# Designing a minibinder against a bacterial methylated-DNA--[protein]-cysteine S-methyltransferase

Target sequence: MYIEKIKFKNFIVLIKANDEYLVSIDITNLNSIQEKSNHITKMTKIELEKYFNGEKYDFSKIKLNLNEHTIFRQNVLNQLKKIPYGTTVTYKELANSLNSKAFMAVGTALSKNPYLIILPCHRVIRSDASIGNFTCAVNGIKEYLLNLEKEYLSNKYRE

Starting binder: QLTPAERRFLARARRALRMMREYAERYPGEDWLHRALFRRLRELFSTPEEAEAFERIRRELARQ

In silico complex, binder last:
């Protein structure tokens, strides 16, 4: 297992990979993690650092593995890739795009997202425009990511 | 002759429409994505009049 971290503000982004695939992207405030990199963690770290700097919004070069998830969950997680940077959709809109009325099952699939940020579950919100739940234990991360993207998009069109 | 405000509006509208066109090419037929992106980009305009003007330009270009 290879691990790299990005320290950003008061949280840490954990990048985990094996020899073949990115295993997970997690967010934590734990500092005691020893790093051991490979080519996958190094490339993913560079791409995520570009994202946090407002330079990157396409992660198509990073190979993901969703085989442990049910076909329904794979479909939900793959649909996330399509949500535009700096925008949001509702759980209902996402479910409808998959011809599904199982809104709770969509929410469960999002809670099982192994690749935070790269599969942008943070862009899915409740119909009342409230943020809703997020997969990691670090409070305020979903709001932070949404605000980061919103500010970048606004700055891109300001001039 | 265009005012500075009109030039800024048109530059912003052109950038927004390019972004929408690029996403439409990447994800053809995904109306829910196009709606979500339009919703967000419309919010970047300063007044309701500018947002309505952007919407009219978008509709006119969609006929082409």
């Amino acid at each position: 297992m290879y691990i790299e971290k990005i320290k950003f503000k008061n949280f840490i982004v954990l990048i985990k990979a094996n020899d073949e695939y990115l295993v997970s992207i997690d967010i934590t405030n734990l500092n005691s993690i020893q790093e051991k990199s490979n080519h996958i963690t190094k490339m993913t770290k560079i791409e995520l650092e570009k994202y946090f700097n407002g330079e990157k919004y396409d992660f198509s070069k990073i190979k993901l593995n969703l085989n442990e998830h049910t076909i329904f969950r794979q479909n939900v997680l793959n649909q996330l890739k399509k949500i535009p940077y700096g925008t949001t959709v509702t759980y209902k809109e996402l479910a409808n795009s998959l011809n599904s009325k199982a809104f709770m099952a969509v929410g469960t699939a999002l809670s099982k997202n192994p690749y935070l940020i790269i599969l942008p579950c943070h862009r899915v919100i409740r119909s009342d425009a409230s943020i809703g739940n997020f997969t990691c234990a670090v409070n305020g991360i979903k709001e932070y990511l949404l605000n980061l993207e919103k500010e970048y998009l606004s700055n891109k069109y300001r001039e | 002759q265009l005012t500075p405000a009109e030039r800024r509006f048109l530059a912003r509208a052109r950038r927004a429409l390019r972004m929408m066109r690029e996403y439409a090419e990447r994800y053809p037929g995904e109306d829910w994505l196009h709606r979500a992106l339009f919703r967000r980009l419309r919010e970047l305009f300063s007044t309701p009049e500018e947002a309505e003007a952007f919407e009219r330009i978008r509709r006119e270009l969609a006929r082409q």

All structures and binding effects described here were predicted by computation, and none was measured.

## Variant 1: E30N and A36V

Together, E30N and A36V made the modelled interaction much weaker than that of the starting binder, which remained the template, meaning the best design so far. The binder's loop residue Glu30 had formed a salt bridge with target Lys82, while Ala36 on helix 2 had grazed target Thr87, Thr88 and Val89. The variant could not be placed reliably. Lost charge pairing and crowding by valine were both plausible causes.

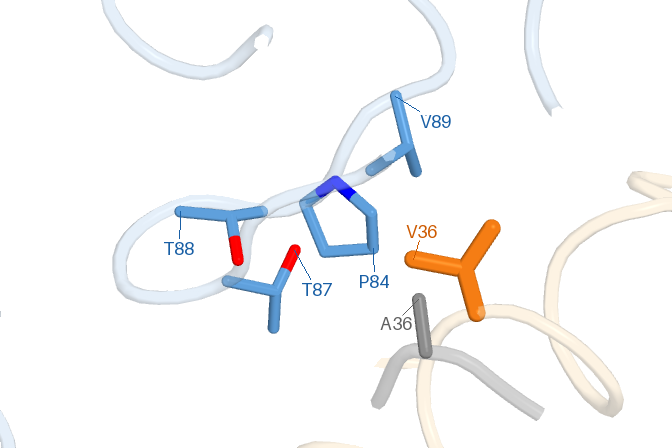
A36V near target Pro84, Thr87, Thr88 and Val89, with the old side chain gray, the new one orange and target residues blue. Throughout, dashed lines are the polar contacts of just the one model drawn; a bond that most other predictions lack is treated as absent in the text.

## Variant 2: R12F and W32N

The modelled interaction weakened with R12F and W32N. On binder helix 1, Arg12 had hydrogen-bonded to the backbone of target Tyr157, which a phenylalanine side chain cannot do. On helix 2, Trp32 had rested against target Gln79, Val89, Glu93, Leu94 and Ser97, whereas asparagine only brushed Asn96 and Ser97. The binder also shifted, and neither change could be blamed alone.

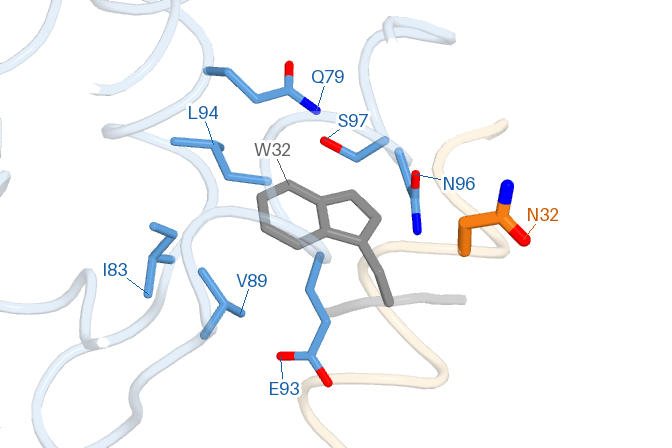
W32N beside target Gln79, Val89, Glu93, Asn96 and Ser97.

## Variant 3: M19H

M19H left the modelled interaction essentially unchanged and was not kept. Met19 on binder helix 1 had lain against target Leu153 and Tyr157. Histidine hydrogen-bonded to Tyr157 instead, and binder Ala16 settled against the same tyrosine. The new contacts apparently just offset the lost packing.

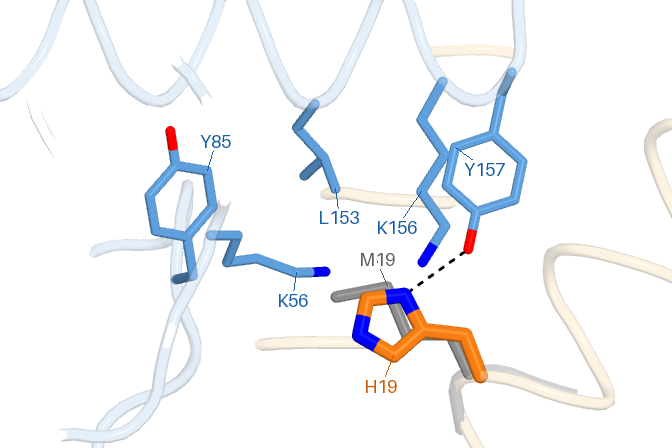
M19H with target Leu153, Lys156 and Tyr157.

## Variant 4: Y27F and R40K

Pairing Y27F with R40K gave a weaker modelled interaction. In the binder's loop, Phe27 preserved the contact with target Lys82. On helix 2, Arg40 had hydrogen-bonded to target Ser154 and the backbones of Gly86 and Lys150. Lysine lost these bonds and put its positive charge near target Lys150. This suggested a need for arginine's broad guanidinium group, although R40K was not tested alone.

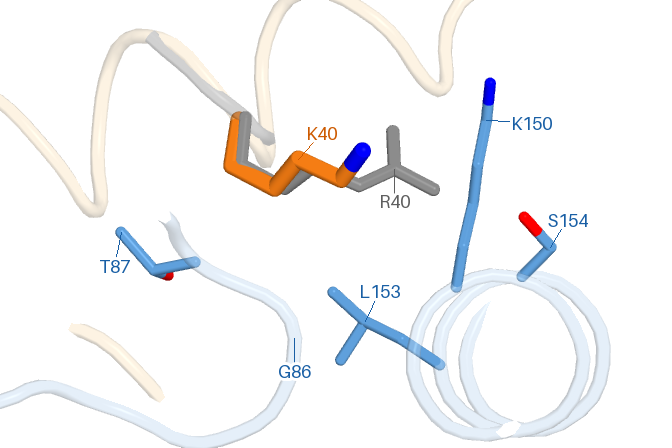
R40K among target Gly86, Lys150, Leu153 and Ser154.

## Variant 5: A16V and R39Y

With A16V and R39Y, the modelled interaction became far weaker. Binder Ala16, on helix 1, had only skimmed target Tyr157. Arg39, on helix 2, had made a salt bridge with target Glu93 and a hydrogen bond to the backbone of Thr88. No dependable arrangement emerged, so the lost charge and the added bulk both remained suspects.

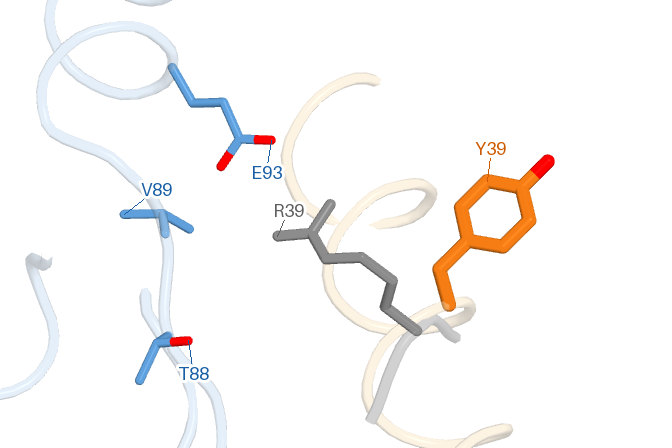
R39Y near target Thr88, Val89 and Glu93.

## Variant 6: W32S and R39F

W32S and R39F weakened the modelled interaction. The binder's small Ser32 scarcely reached the surface that tryptophan had covered, and Phe39 made no lasting contact in place of arginine's bonds to target Thr88 and Glu93. Gains elsewhere, including a hydrogen bond from binder Glu30 to target Gln79, apparently failed to compensate.

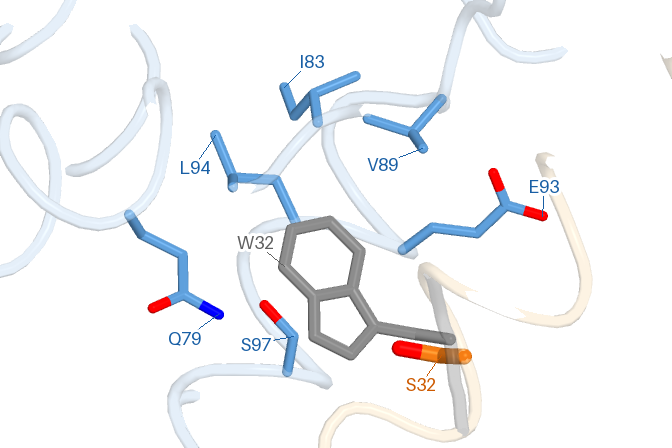
W32S with target Gln79, Val89, Glu93 and Ser97.

## Variant 7: L37R

The single change L37R greatly weakened the modelled interaction. Leu37 on binder helix 2 had sat against target Pro84, a natural nonpolar partner. The arginine variant had no trustworthy placement, perhaps because this spot could not accommodate a long, charged side chain.

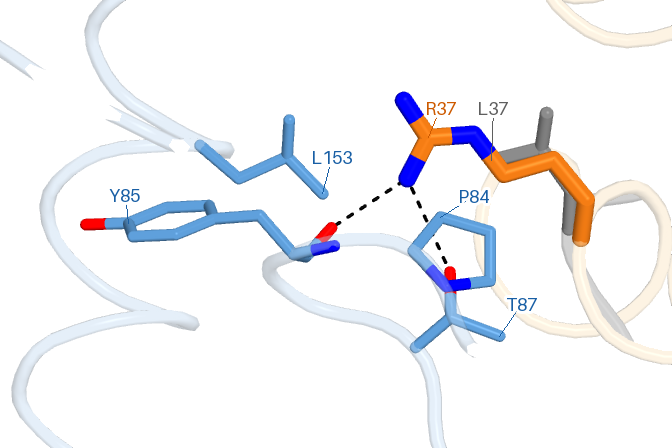
L37R near target Pro84, Tyr85, Thr87 and Leu153.

## Variant 8: R15L

After R15L, the modelled interaction was about as strong as before, and the template stayed. Leucine at this helix 1 position leaned on target Tyr157 as arginine had, suggesting that the contact needed a hydrocarbon surface more than a charge.

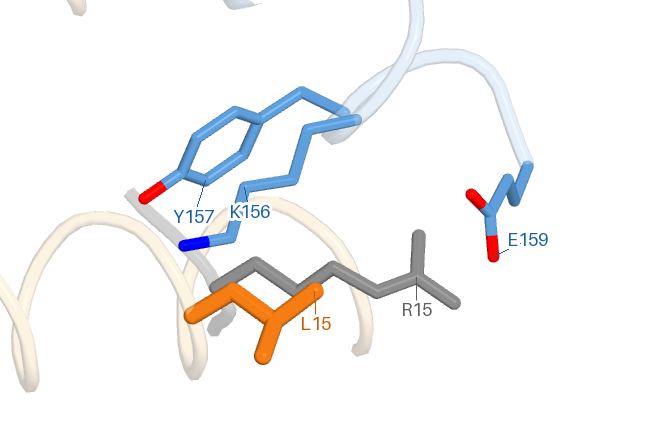
R15L beside target Lys156, Tyr157 and Glu159.

## Variant 9: R15W

R15W made no appreciable difference to the modelled interaction and was not adopted. Tryptophan reached target Leu153 and Lys156 as well as Tyr157. However, the tyrosine lost its backbone hydrogen bond from binder Arg12 and its packing with binder Met19, which may have cancelled the gain.

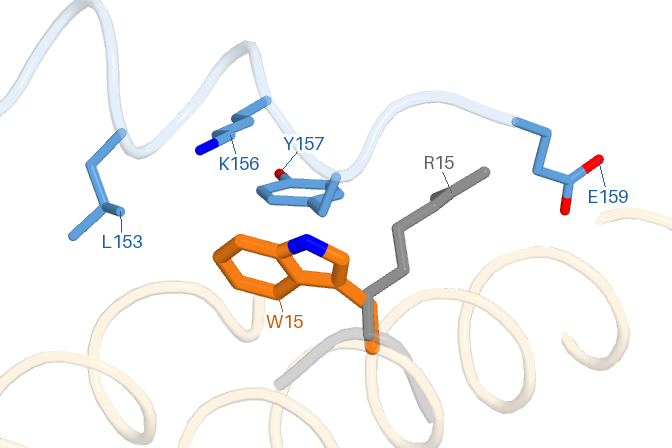
R15W with target Leu153, Lys156, Tyr157 and Glu159.

## Variant 10: L33Y

A weaker modelled interaction followed L33Y. Leu33 on binder helix 2 had contacted target Lys82 and Ile83, while tyrosine met Lys82 and Pro84. Despite some new contacts, binder Arg12 and Met19 lost their links to target Tyr157, and binder Trp32 left target Leu94. The larger ring probably disturbed the wider fit.

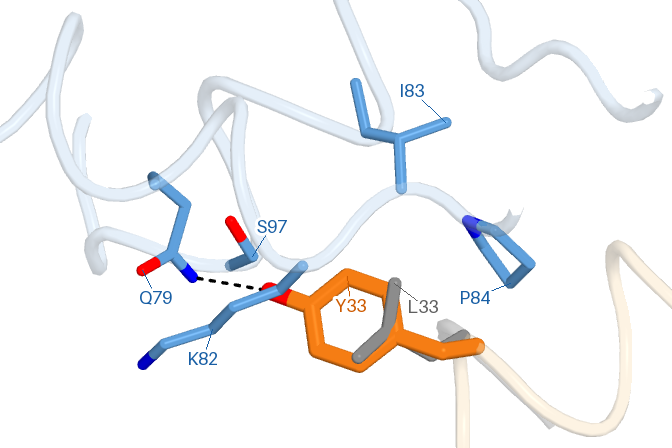
L33Y beside target Lys82, Ile83 and Pro84.

## Variant 11: W32E

W32E strengthened the modelled interaction, and this variant became the template. Glutamate gave up tryptophan's contacts with target Gln79, Val89 and Leu94 and lay against Glu93, Asn96 and Ser97. Its own contacts did not explain the gain, since target Glu93 carries the same charge. Removing the bulky ring may have helped its neighbours: binder Glu30 now hydrogen-bonded to target Gln79, and binder Leu33 packed against that glutamine.

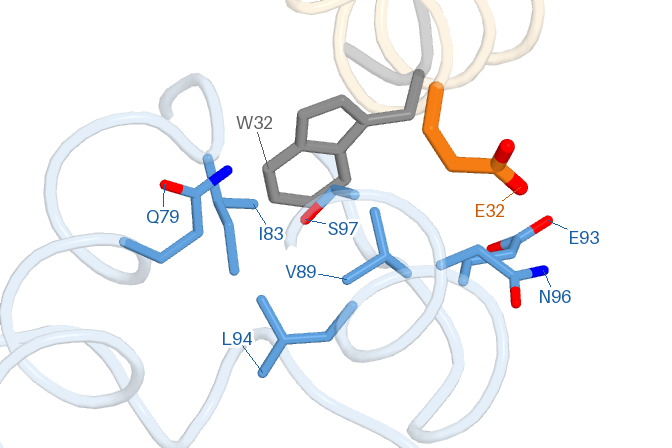
W32E among target Gln79, Glu93, Asn96 and Ser97.

## Variant 12: E32R

Relative to the new template, E32R made the modelled interaction weaker. Arginine removed the like-charge pairing with target Glu93 but formed no salt bridge there, hydrogen-bonding instead to target Asn99 and the backbone of Asn96. The binder moved, bringing its Arg12 near the positive target Lys150 and parting its Met19 from target Tyr157. That rearrangement may have outweighed the new bonds.

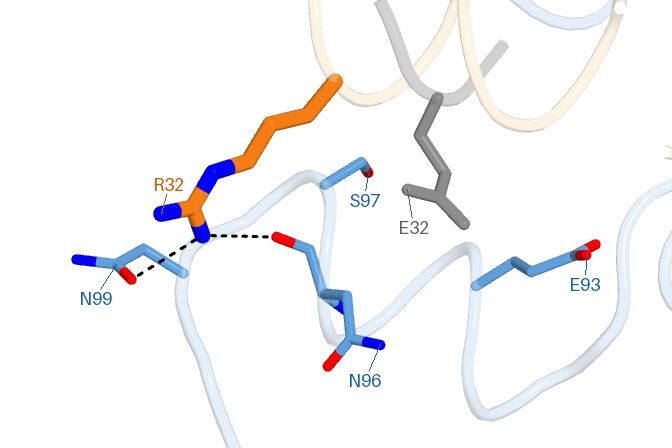
E32R with target Glu93, Asn96, Ser97 and Asn99.

## Variant 13: A16I

The modelled interaction grew weaker with A16I. Binder Ala16 had lightly touched target Tyr157, but isoleucine found no stable partner. The binder repositioned, and its Met19 lost contact with that tyrosine. A large branched residue probably did not fit the original arrangement.

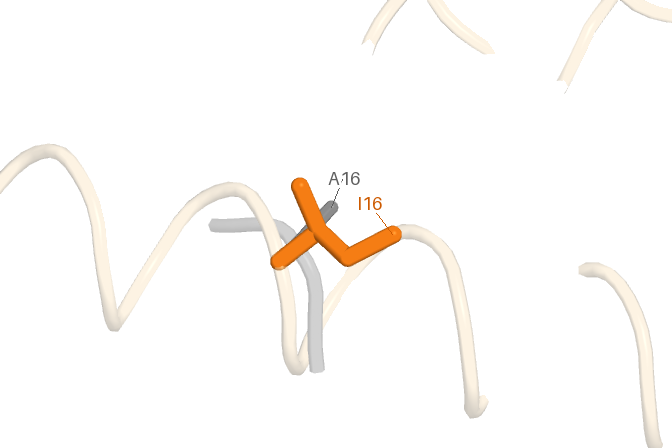
A16I, with the old binder overlaid on the new pose and no target residue near enough to draw.

## Variant 14: R15E and E32F

Combining R15E and E32F weakened the modelled interaction. Binder Glu15 still touched target Tyr157, but traded arginine's hydrogen bond to the Glu159 backbone for a salt bridge with Lys156. Binder Phe32 covered target Val89, Glu93 and Ser97, while binder Leu33 moved off target Gln79 and Ser97. These mixed exchanges identified no single cause.

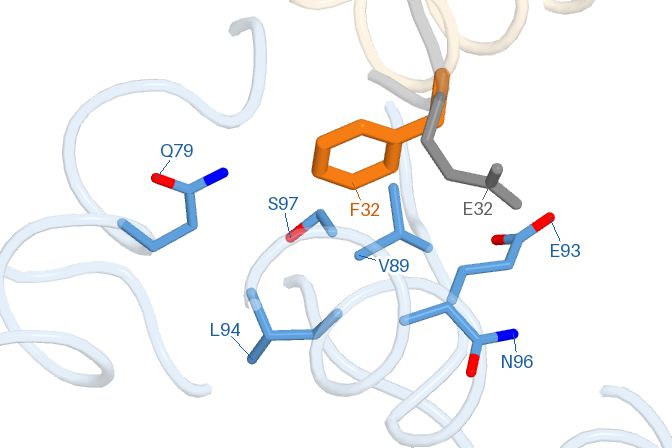
E32F near target Gln79, Val89, Glu93 and Ser97.

## Variant 15: R12K

R12K produced a weaker modelled interaction. Binder Arg12 had hydrogen-bonded to the backbone of target Tyr157, whereas lysine held no steady contact and the binder shifted. Keeping the positive charge was apparently insufficient in this template.

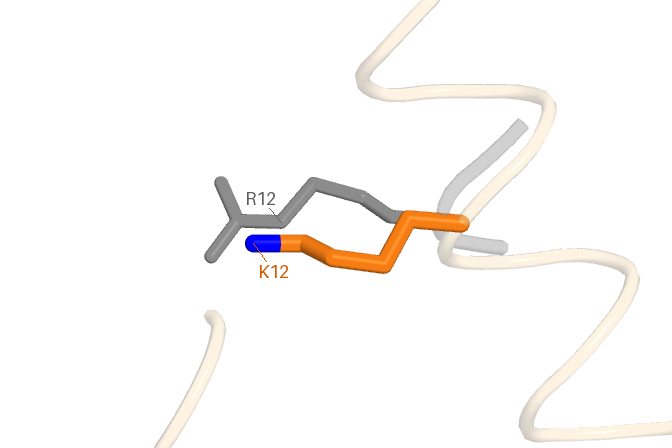
R12K, with the old binder superimposed on the new pose and no target residue close enough to show.

## Variant 16: R12K and M19H

With R12K and M19H together, the modelled interaction got stronger, and both changes were kept. Binder Lys12 packed against target Tyr157 in place of arginine's backbone bond, and His19 replaced methionine's packing with a hydrogen bond to the same tyrosine. Binder Arg15 and Arg40 gained hydrogen bonds to the backbones of target Lys156 and Lys150, respectively.

R12K alone had been unfavorable, and M19H had been neutral in the starting binder. Histidine therefore helped in this setting, perhaps by holding helix 1 where lysine could reach the tyrosine.

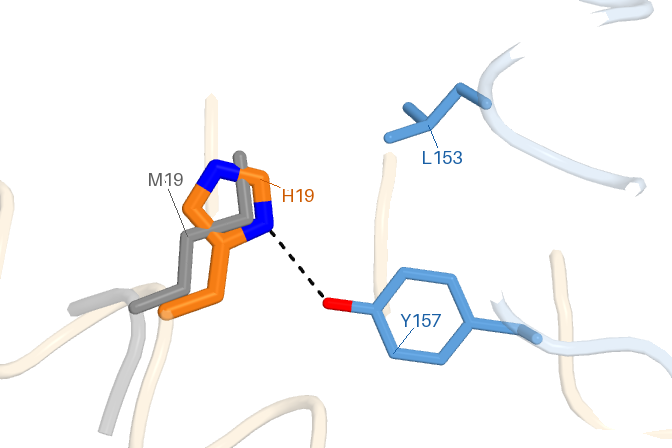
M19H beside target Leu153 and Tyr157.

## The final design

Variant 16, carrying R12K, M19H and W32E, was the best overall. Its modelled interaction was much stronger than the starting binder's, and its interface was predicted with confidence.

Final binder: QLTPAERRFLAKARRALRHMREYAERYPGEDELHRALFRRLRELFSTPEEAEAFERIRRELARQ

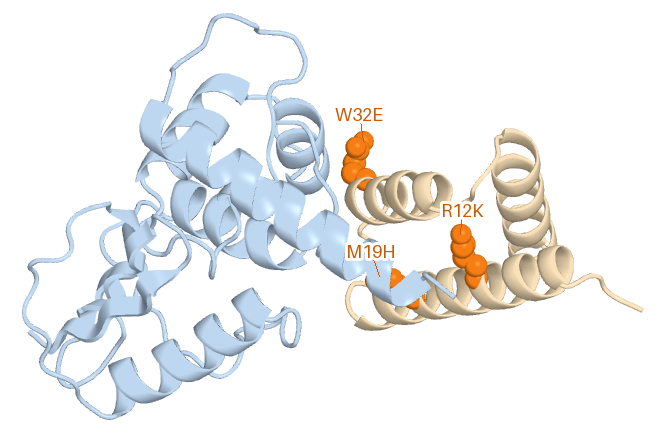
The final complex, with the target pale blue, the binder pale orange and the side chains changed by R12K, M19H and W32E as orange spheres.

## What this target wants from a binder

The predictions favored surrounding target Tyr157 with a hydrogen-bonding histidine at binder position 19, lysine at 12 in its company, a small alanine at 16, and leucines at 41 and 44. Position 15 tolerated arginine, leucine or tryptophan.

Along binder helix 2, they favored nonpolar Leu37 against target Pro84, Arg39 pairing with target Glu93, and Arg40 bonding to the target backbone. Near target Gln79 and Lys82, the preferred binder had acidic Glu30 and aliphatic Leu33, with glutamate outperforming tryptophan and arginine at 32. Support for positions 30, 39 and 40 came only from contacts and paired changes.

The predictions argued most sharply against arginine at 37 among single changes, and also against isoleucine at 16, tyrosine at 33, and Lys12 without His19.